# Fitting an antibody to the DM10 domain of EFHC2

The starting design is an antibody Fv that lies across the strands and loops of its target, the DM10 domain of zebrafish EF-hand domain-containing family member C2 (EFHC2). All structures and binding effects here are computed, not measured.

Target sequence: VSNVLRFVGKMLTDSPVDKERVFIICFYLTDDTIAVFEPPQRNSGVIGGKFLERGRVKKPGQELFKSEMSEYFTAQDLYVGAHLLLNSQPFQLVDADDFTFSYMEQHA

Starting design: VH: QVQLVQSGAEVKKPGASVKVSCKASGYNFTKYWIHWVRQAPGQGLEWMGYIDPKDGETKYNEKFKGKATMTSDTSASTAYMELSSLRSDDTAVYYCARPFLKGTDSLGYWGQGTTVTVSS VL: DIVMTQSPSTLSASVGDRVTITCKASQSIREWYAWYQQKPGKAPKLLISDYGELQSGVPSRFSGSGSGTEFTLTISSLQPDDFATYFCQQNLTDPLTFGQGTKLEIK

This is the structural model for those sequences.
């Protein structure tokens, strides 16, 4: 039902403009998919929008081995501090909502 | 877990002032703006403005400029809103609220509300 | 200011009904909206945010849709706990503005 983990994400980038952008990363527990939204920033001219359409996201390095193992992110792979490659851009998860923190504590 | 606890109900006479407090816990107080929203009896919700506890920067809905003053005390993890020159139409429930995550203004956490009644 | 206009103002319905509440913005807010539920004497509760995202702990019978100037909140099968007042909000531009509310009553 309301089984979505939500994180704040920041791009890992040298771009001064991109360093100020803030993203909400949603992980849907029902099907292990990820969607990414960029909220508008009213004081900076950032328009926002959907950064990544909902879908499964591959872990870094999976393409090198052609693995038949789980090659996609699962809930256990997501935590504050984790790195993801989203729409070909590296991100770090830097915060989460209360439900997400509670979920992580219960499923550690 | 995030919690916003507001000061208790107030009854005031016209012309007085009132200061409502909103004590935050369960998160880093300086990370999130605190919004204030009022609800007059039997009416809808009105956004009054926000304060950034990190530096005290405020933005007010123009309707409430000169009426409301928002401040914060980072050492006490508490936001305040003072209403001046109270009139009977300032009677309302006043809420503090915080976004559910940084970067959005969808308000996921709310105080319980503080009823301010202005009557002679 | 962006004016948010909800319809209907009051909606009478029975348990099990499918209900829809509409919110119209005076100018495009794209997908930057939220829906709140409020019960008497309680603070509003965030149900739906941005792009119709259902908040944690909110039953899946609630859904939000719309883009631009018209948005809907739908409850697919009304339950006794759902009788409340509902507010839409735009969160694209200052001042943030709410719809006037829709009271959902038992028929």
């Amino acid at each position: 039902v309301s089984n979505v983990l939500r994180f704040v994400g920041k791009m890992l980038t040298d771009s001064p403009v991109d360093k100020e952008r803030v993203f909400i990363i949603c992980f849907y527990l029902t099907d292990d998919t990820i969607a990414v939204f960029e909220p508008p920033q009213r004081n900076s001219g950032v328009i926002g929008g959907k950064f990544l359409e909902r879908g499964r996201v591959k872990k870094p390095g999976q393409e090198l081995f052609k693995s038949e193992m789980s090659e996609y992110f699962t809930a256990q792979d997501l935590y504050v501090g984790a790195h993801l490659l989203l729409n070909s851009q590296p991100f770090q998860l830097v915060d989460a909502d209360d439900f997400t923190f509670s979920y992580m504590e219960q499923h550690a | 877990q995030v919690q916003l606890v507001q000061s208790g109900a107030e009854v005031k006479k016209p012309g007085a002032s009132v200061k409502v407090s909103c004590k935050a816990s369960g998160y880093n107080f300086t990370k999130y703006w605190i919004h204030w929203v009022r609800q007059a009896p039997g009416q809808g919700l009105e956004w009054m403005g926000y304060i950034d506890p990190k530096d005290g920067e405020t933005k007010y809905n123009e309707k409430f400029k000169g009426k409301a003053t928002m401040t914060s005390d980072t050492s006490a993890s508490t936001a305040y809103m003072e209403l001046s020159s109270l009139r009977s139409d300032d009677t309302a429930v006043y809420y503090c609220a915080r976004p559910f995550l940084k970067g959005t203004d969808s308000l996921g956490y709310w105080g319980q509300g503080t009823t301010v009644t202005v009557s002679s | 200011d962006i004016v948010m206009t909800q319809s209907p103002s009051t909606l009478s319905a029975s348990v099990g009904d499918r209900v829809t509440i509409t919110c119209k913005a005076s100018q495009s807010i794209r997908e930057w909206y939220a829906w709140y539920q409020q019960k008497p004497g309680k603070a509003p509760k965030l149900l739906i945010s941005d792009y119709g995202e259902l908040q944690s702990g909110v039953p899946s019978r609630f859904s939000g849709s719309g883009s631009g100037t018209e948005f809907t909140l739908t409850i697919s099968s009304l339950q006794p706990d759902d009788f409340a007042t509902y507010f839409c909000q735009q969160n694209l531009t200052d001042p943030l503005t709410f719809g006037q509310g829709t009271k959902l009553e038992i028929k």

H: and L: mark the antibody's heavy and light chains, and unprefixed residues belong to the target. Numbering runs sequentially along each chain.

In CDR-H3, H:Leu101 nestles among Arg6, Phe7, Val8, Ile24, Ala96 and Asp97. The light chain covers Phe37 and the loops around Pro40 and Gly48. Acidic side chains meet the target's arginines: L:Glu53 pairs with Arg6, while H:Asp105 and L:Asp94 share Arg42.

## The loops around Pro40 and Gly48

What does L:Arg30→Gly + L:Leu92→Phe do?

Result: A large predicted loss, so the starting design remains the incumbent, the best so far. L:Arg30 hydrogen-bonds to the backbone of Ile47 and Gly48, and L:Leu92 rests on Pro40. Glycine has no comparable reach and phenylalanine needs more room, but the mutant's placement is too uncertain to say what happens.

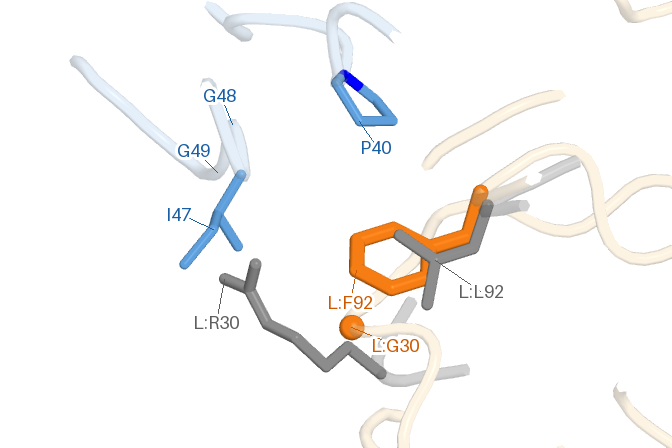
L:Arg30→Gly + L:Leu92→Phe near Pro40, Ile47 and Gly48, with old side chains gray, new ones orange and target residues blue. Throughout, dashed lines are the polar contacts of just the one model drawn; the description keeps to bonds found in a majority of the models.

How does H:Tyr32→Ser + L:Trp32→Leu + L:Glu53→Asp + L:Asp94→Glu fare?

Result: It is predicted, with some doubt, to weaken binding. Both acids keep their salt bridges, but L:Asp53 lets go of Tyr28, and H:Ser32 lacks tyrosine's hydrogen bond to Asp95. Where tryptophan spans both loops, L:Leu32 touches only Pro40. No single mutation can be blamed.

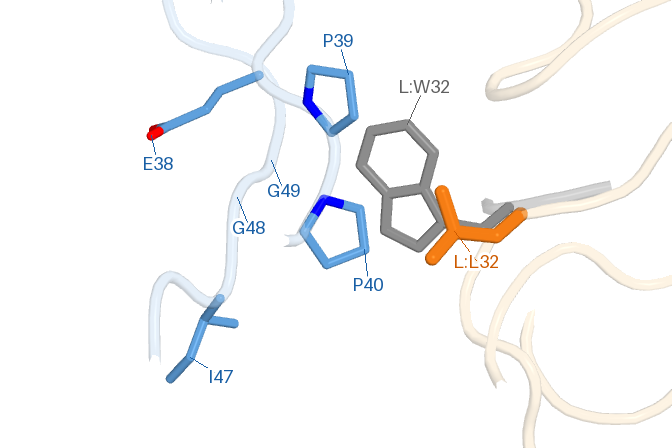
L:Trp32→Leu beside Pro39, Pro40, Gly48 and Gly49.

## CDR-H3 and the strand face

What about H:Leu101→Ile + L:Tyr51→Gln?

Result: The prediction is a probable loss. H:Ile101 keeps leucine's neighbours. L:Gln51 still meets Phe37 and Lys50, but gives up tyrosine's contact with Gly49 and its hydrogen bond to the Lys50 backbone.

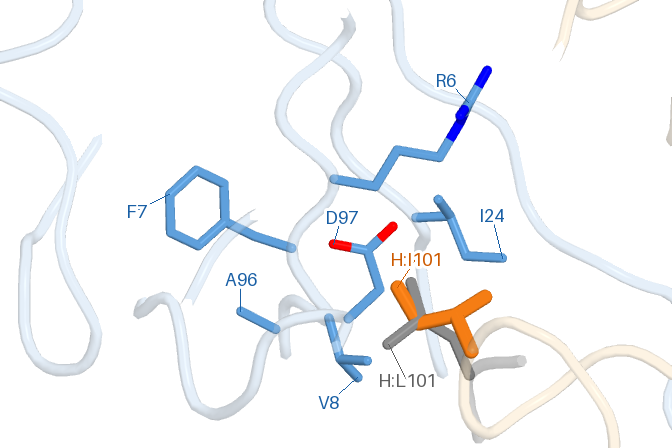
H:Leu101→Ile among Arg6, Phe7, Val8, Ile24, Ala96 and Asp97.

What happens with H:Phe100→Trp + H:Leu101→Ile + H:Tyr109→Lys + L:Tyr51→Gln?

Result: This mutant is predicted to bind more tightly and becomes the incumbent. H:Trp100 extends phenylalanine's contact with Arg6 to Asp97. H:Lys109 loses a hydrogen bond to the Asp98 backbone but sets a positive side chain against that acid. These two mutations are all that separate it from the previous mutant, suggesting that the broader ring, the charge or both help.

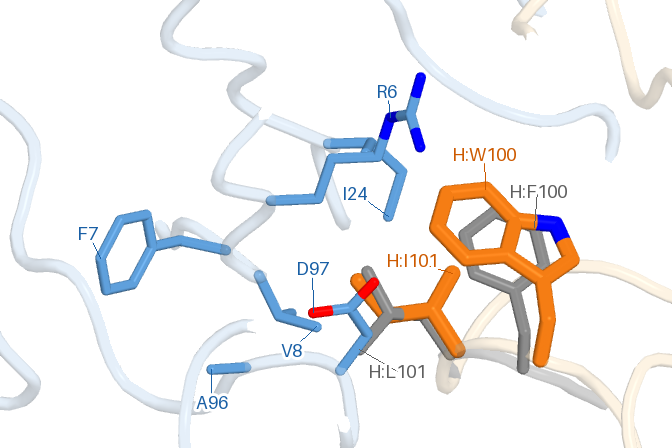
H:Phe100→Trp and H:Leu101→Ile with Arg6, Val8, Ile24 and Asp97.

Where does H:Tyr50→Gln + H:Trp100→Asn lead?

Result: To a slight predicted gain, and both mutations carry forward. H:Gln50 hydrogen-bonds to Arg42, whereas tyrosine bonds to Asn43. The small H:Asn100 leaves Arg6 and only grazes Asp97 and Asp98, so the new bond may be offsetting lost packing.

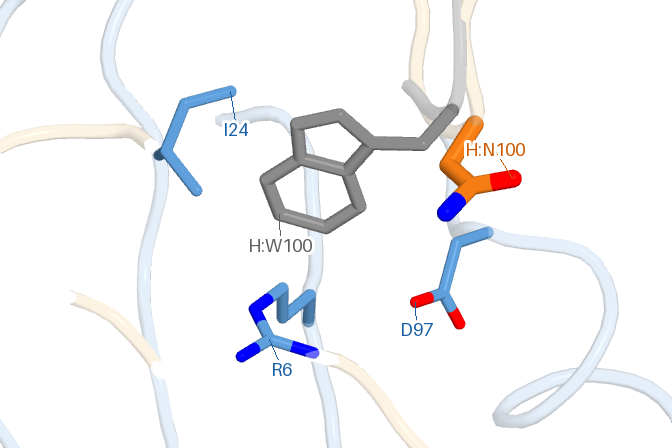
H:Trp100→Asn near Arg6, Ile24 and Asp97.

What follows from H:Asn100→Phe + H:Gly103→Gln?

Result: The pair is expected to reduce affinity. H:Phe100 reaches Arg6, and H:Gln103 meets Val8 and Val22, where glycine offers no side chain. However, H:Ile101 loses Phe7 and Asp97, and H:Thr104 loses Ile24, which suggests a less well seated loop.

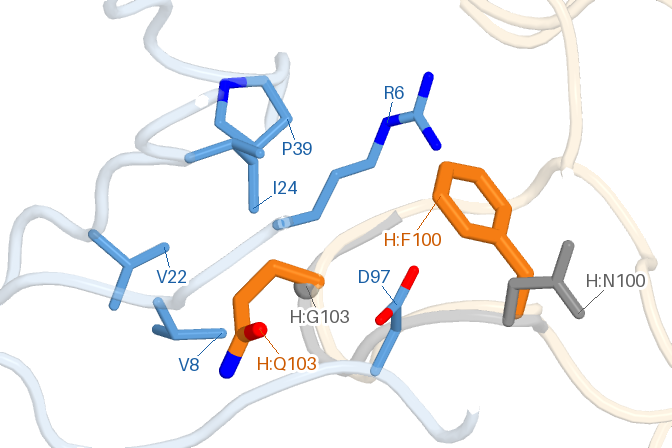
H:Asn100→Phe + H:Gly103→Gln with Arg6, Val8, Val22 and Asp97.

## The light chain along Arg6 and Phe37

Does L:Gln55→Leu make a difference?

Result: Predicted binding is essentially unchanged, and the incumbent stays. Glutamine only brushes Ser2 and Arg6, while leucine bonds to Ser2 through its backbone. Neighbouring residues add hydrogen bonds, perhaps balancing the lost salt bridge between L:Glu53 and Arg6.

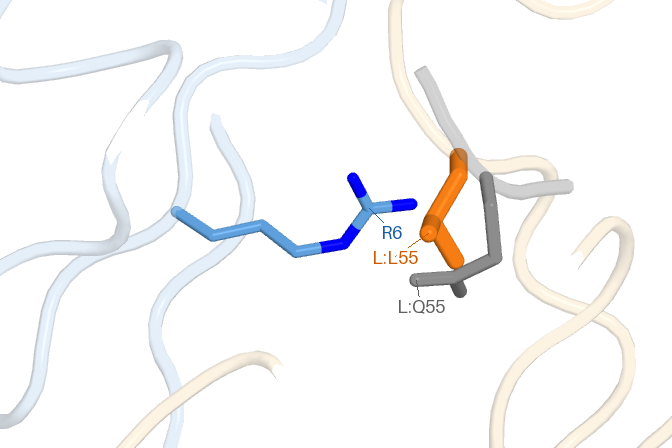
L:Gln55→Leu beside Arg6.

How about H:Tyr32→Asn + L:Asp50→Met + L:Gln51→Met + L:Glu53→Phe?

Result: A predicted loss. The methionines extend from Phe37 to Pro39, Pro40 and Lys50, while H:Asn32 finds no lasting partner. L:Phe53 trades polar bonds with Arg6 and Tyr28 for packing against Cys26, Tyr28 and Phe37. The added hydrophobic contact may not repay those bonds, or H:Ile101's retreat from Phe7 and Val8.

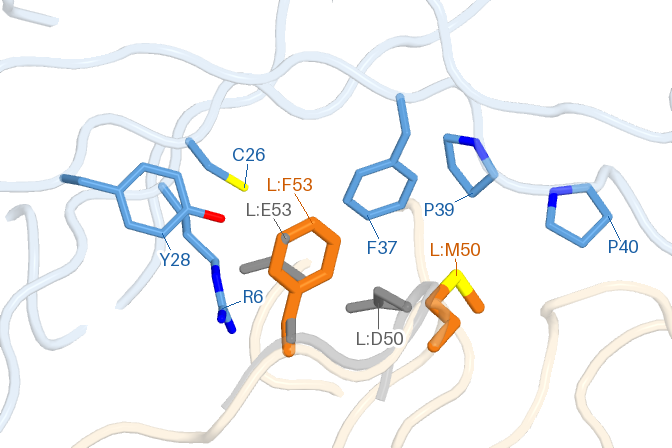
L:Asp50→Met and L:Glu53→Phe near Arg6, Tyr28, Phe37 and Pro40.

What is the effect of H:Tyr32→Phe + L:Trp32→Asn?

Result: The mutant is predicted to bind more weakly. Neither heavy-chain ring makes much contact. L:Asn32 retains only Pro40 from tryptophan's wide footprint, and a small polar amide plausibly suits this proline- and glycine-rich surface poorly.

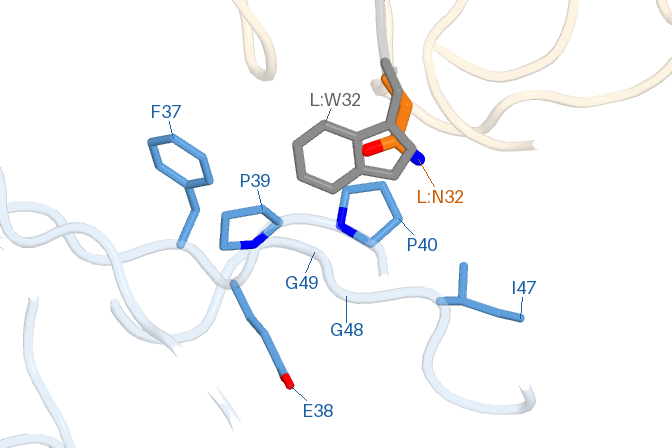
L:Trp32→Asn beside Phe37, Pro39, Pro40 and Gly48.

## Around Arg42 and the light-chain rim

What comes of H:Gln50→Tyr + H:Lys102→Leu + L:Arg30→Gly + L:Asn91→Thr?

Result: Affinity is expected to fall. H:Leu102 and L:Thr91 stay as peripheral as the residues they replace. Likelier causes are H:Tyr50, which drops the hydrogen bond to Arg42, and L:Gly30, which releases Ile47 and Gly48.

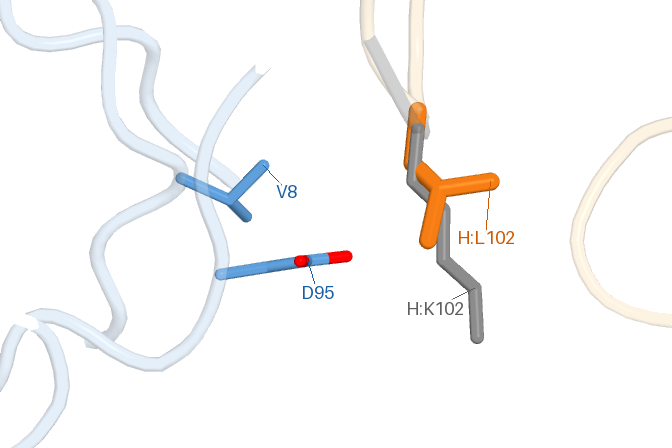
H:Lys102→Leu near Val8 and Asp95.

And H:Asp105→Tyr + L:Arg30→Gly?

Result: This is predicted to weaken binding greatly. H:Tyr105 lies against Arg42 but cannot replace aspartate's salt bridge, and L:Gly30 again leaves Ile47 and Gly48. Either missing interaction could account for the drop.

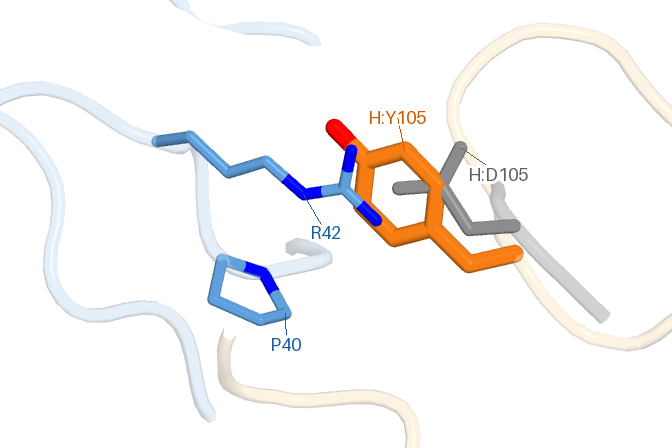
H:Asp105→Tyr with Pro40 and Arg42.

How does L:Glu53→Ser + L:Leu54→Thr compare?

Result: Predicted affinity holds level, and the pair is not kept. L:Ser53 replaces the Arg6 salt bridge with a hydrogen bond, and L:Thr54 preserves the backbone bond to that residue. L:Asp50 now pairs with Arg6, possibly standing in for glutamate.

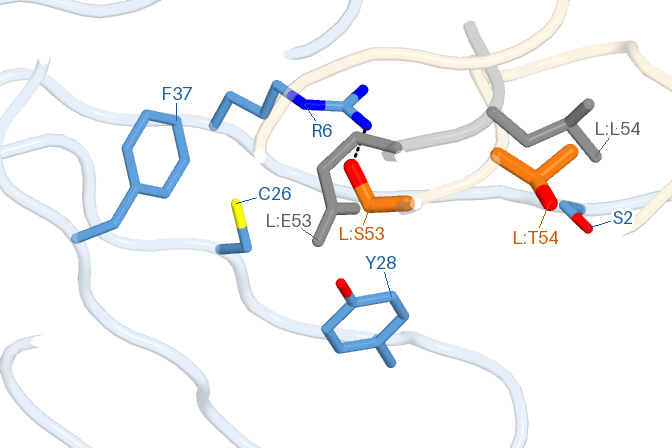
L:Glu53→Ser + L:Leu54→Thr near Ser2, Arg6 and Tyr28.

What does H:Arg98→Ser + L:Asp94→Asn bring?

Result: A large predicted loss. H:Ser98 forfeits arginine's salt bridge to Asp98. L:Asn94 still hydrogen-bonds to Arg42, but loses the charge pairing and the bond to Asn43. With L:Glu53's bridge to Arg6 also gone, poorer charge complementarity is a likely explanation.

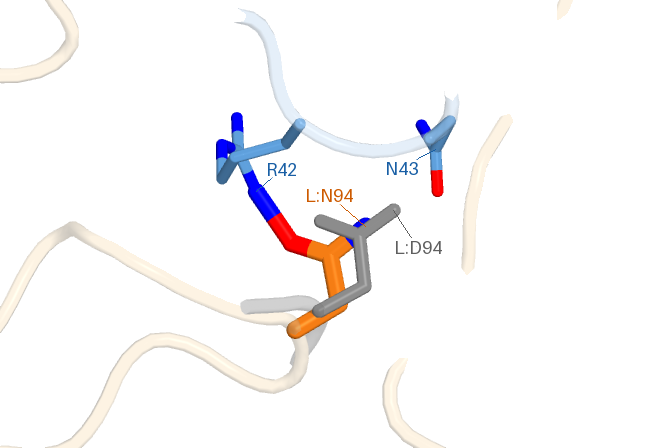
L:Asp94→Asn beside Arg42 and Asn43.

What about L:Trp32→Ile + L:Leu54→Gln?

Result: No appreciable change is predicted, so the incumbent stands. L:Gln54 leaves Ser2 but keeps its backbone bond to Arg6. L:Ile32 touches only Pro40, just as leucine and asparagine do there. The contacts do not explain why this mutant fares better than those, but tryptophan appears replaceable.

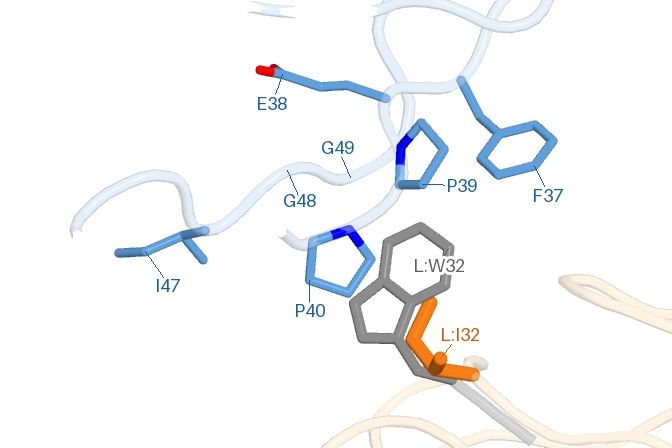
L:Trp32→Ile with Phe37, Pro39, Pro40 and Gly48.

Does L:Gln55→Gly matter?

Result: It is expected to reduce affinity slightly. A glancing contact with Arg6 disappears, and neighbouring L:Ser56 comes away from Phe99. Glycine's flexibility may loosen this stretch of CDR-L2.

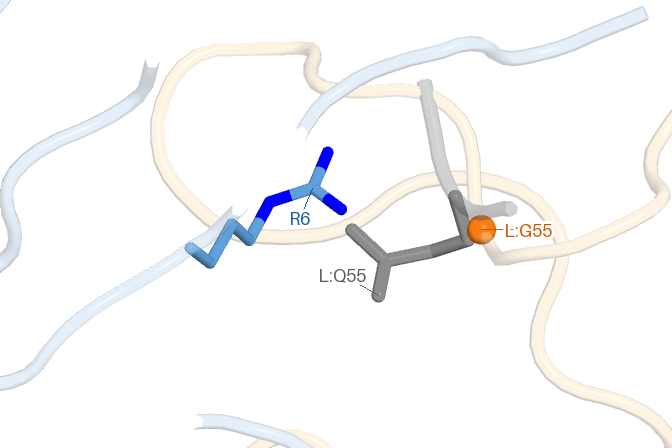
L:Gln55→Gly near Arg6.

## The CDR3 loops and their neighbours

What does H:Asn100→Trp do on its own?

Result: It is predicted to strengthen binding and joins the incumbent. Where asparagine hardly reaches the target, the indole lies against Arg6 and Asp97. A broad aromatic face is a natural partner for arginine. This comparison also suggests that the earlier slight gain comes from H:Gln50, despite the accompanying asparagine.

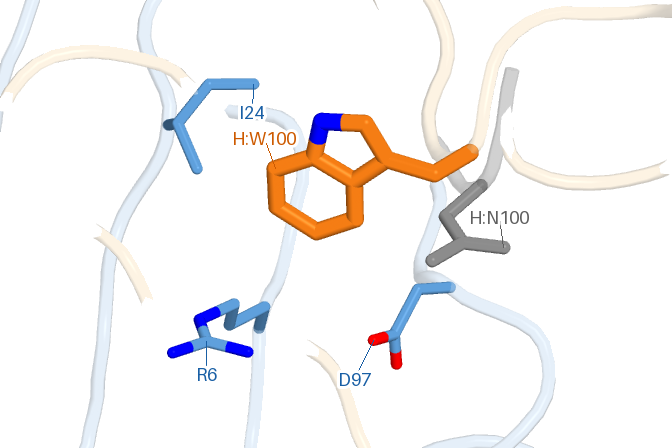
H:Asn100→Trp beside Arg6, Ile24 and Asp97.

How does H:Gly103→Phe + L:Thr93→Asp fare?

Result: The pair is expected to enhance affinity, and both are kept. H:Phe103 covers Val8 and Val22, which glycine cannot, and its backbone bonds to Gln41. The ring may suit these valines better than the polar glutamine tried earlier. L:Asp93, like threonine, only skims Arg42, though its charge could contribute.

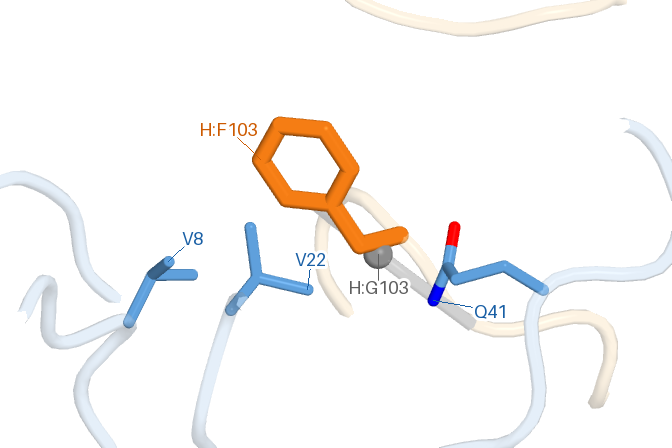
H:Gly103→Phe with Val8, Val22 and Gln41.

What happens with L:Arg30→Thr + L:Leu92→Ile?

Result: The mutant is predicted to bind more weakly. L:Thr30 seems too short to hold Ile47 and Gly48 as arginine does, and L:Ile92 only brushes Pro40, where leucine sits snugly.

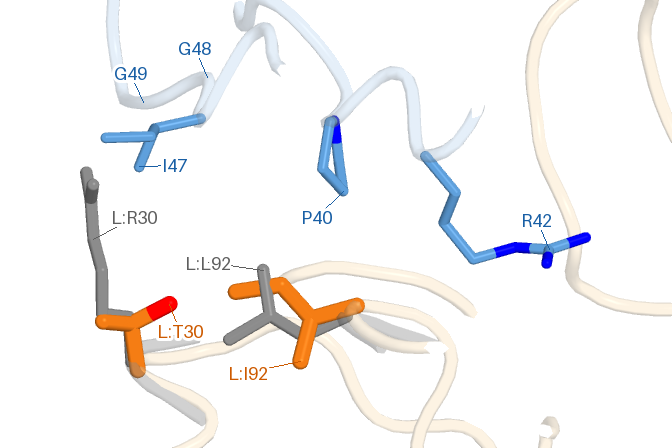
L:Arg30→Thr + L:Leu92→Ile near Pro40, Arg42, Ile47 and Gly48.

## The whole interface

The best design carries H:Tyr50→Gln + H:Phe100→Trp + H:Leu101→Ile + H:Gly103→Phe + H:Tyr109→Lys + L:Tyr51→Gln + L:Thr93→Asp. Its interface is confidently modelled, and it is predicted to bind far more tightly than the starting design.

Final design: VH: QVQLVQSGAEVKKPGASVKVSCKASGYNFTKYWIHWVRQAPGQGLEWMGQIDPKDGETKYNEKFKGKATMTSDTSASTAYMELSSLRSDDTAVYYCARPWIKFTDSLGKWGQGTTVTVSS VL: DIVMTQSPSTLSASVGDRVTITCKASQSIREWYAWYQQKPGKAPKLLISDQGELQSGVPSRFSGSGSGTEFTLTISSLQPDDFATYFCQQNLDDPLTFGQGTKLEIK

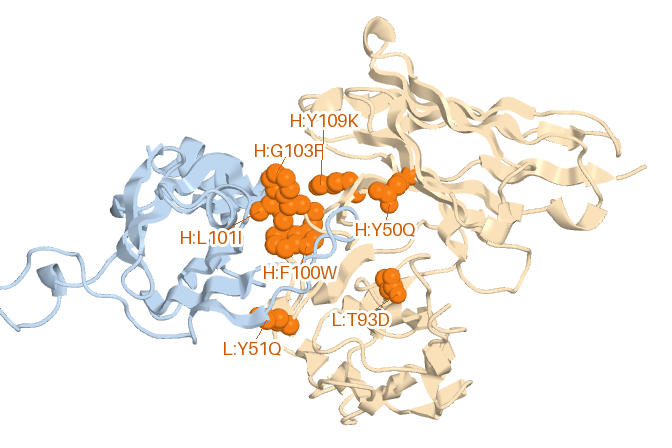
The final complex, with the target pale blue, the antibody pale orange and side chains that differ from the start as orange spheres.

On the target's strand face, the predictions favor a bulky, hydrophobic CDR-H3: H:Trp100 against Arg6 and Asp97, an aliphatic residue such as H:Ile101 beside Phe7 and Ile24, and H:Phe103 over Val8 and Val22. Only the tryptophan's benefit is isolated by a single mutation.

Around that core, they favor complementary polar groups: H:Asp105, L:Asp94 and H:Gln50 at Arg42, H:Arg98 at Asp98, and a polar partner for Arg6 in CDR-L2. The target's loops appear best served by the long L:Arg30 at Ile47 and Gly48, with nonpolar packing on Pro40 from L:Leu92 and either L:Trp32 or L:Ile32.

The predictions argue against stripping the charge pairs at Arg42 and Asp98, making CDR-L2 broadly hydrophobic, or shortening L:Arg30. Each of these changes comes alongside other mutations, but every mutant that includes one shows a predicted loss.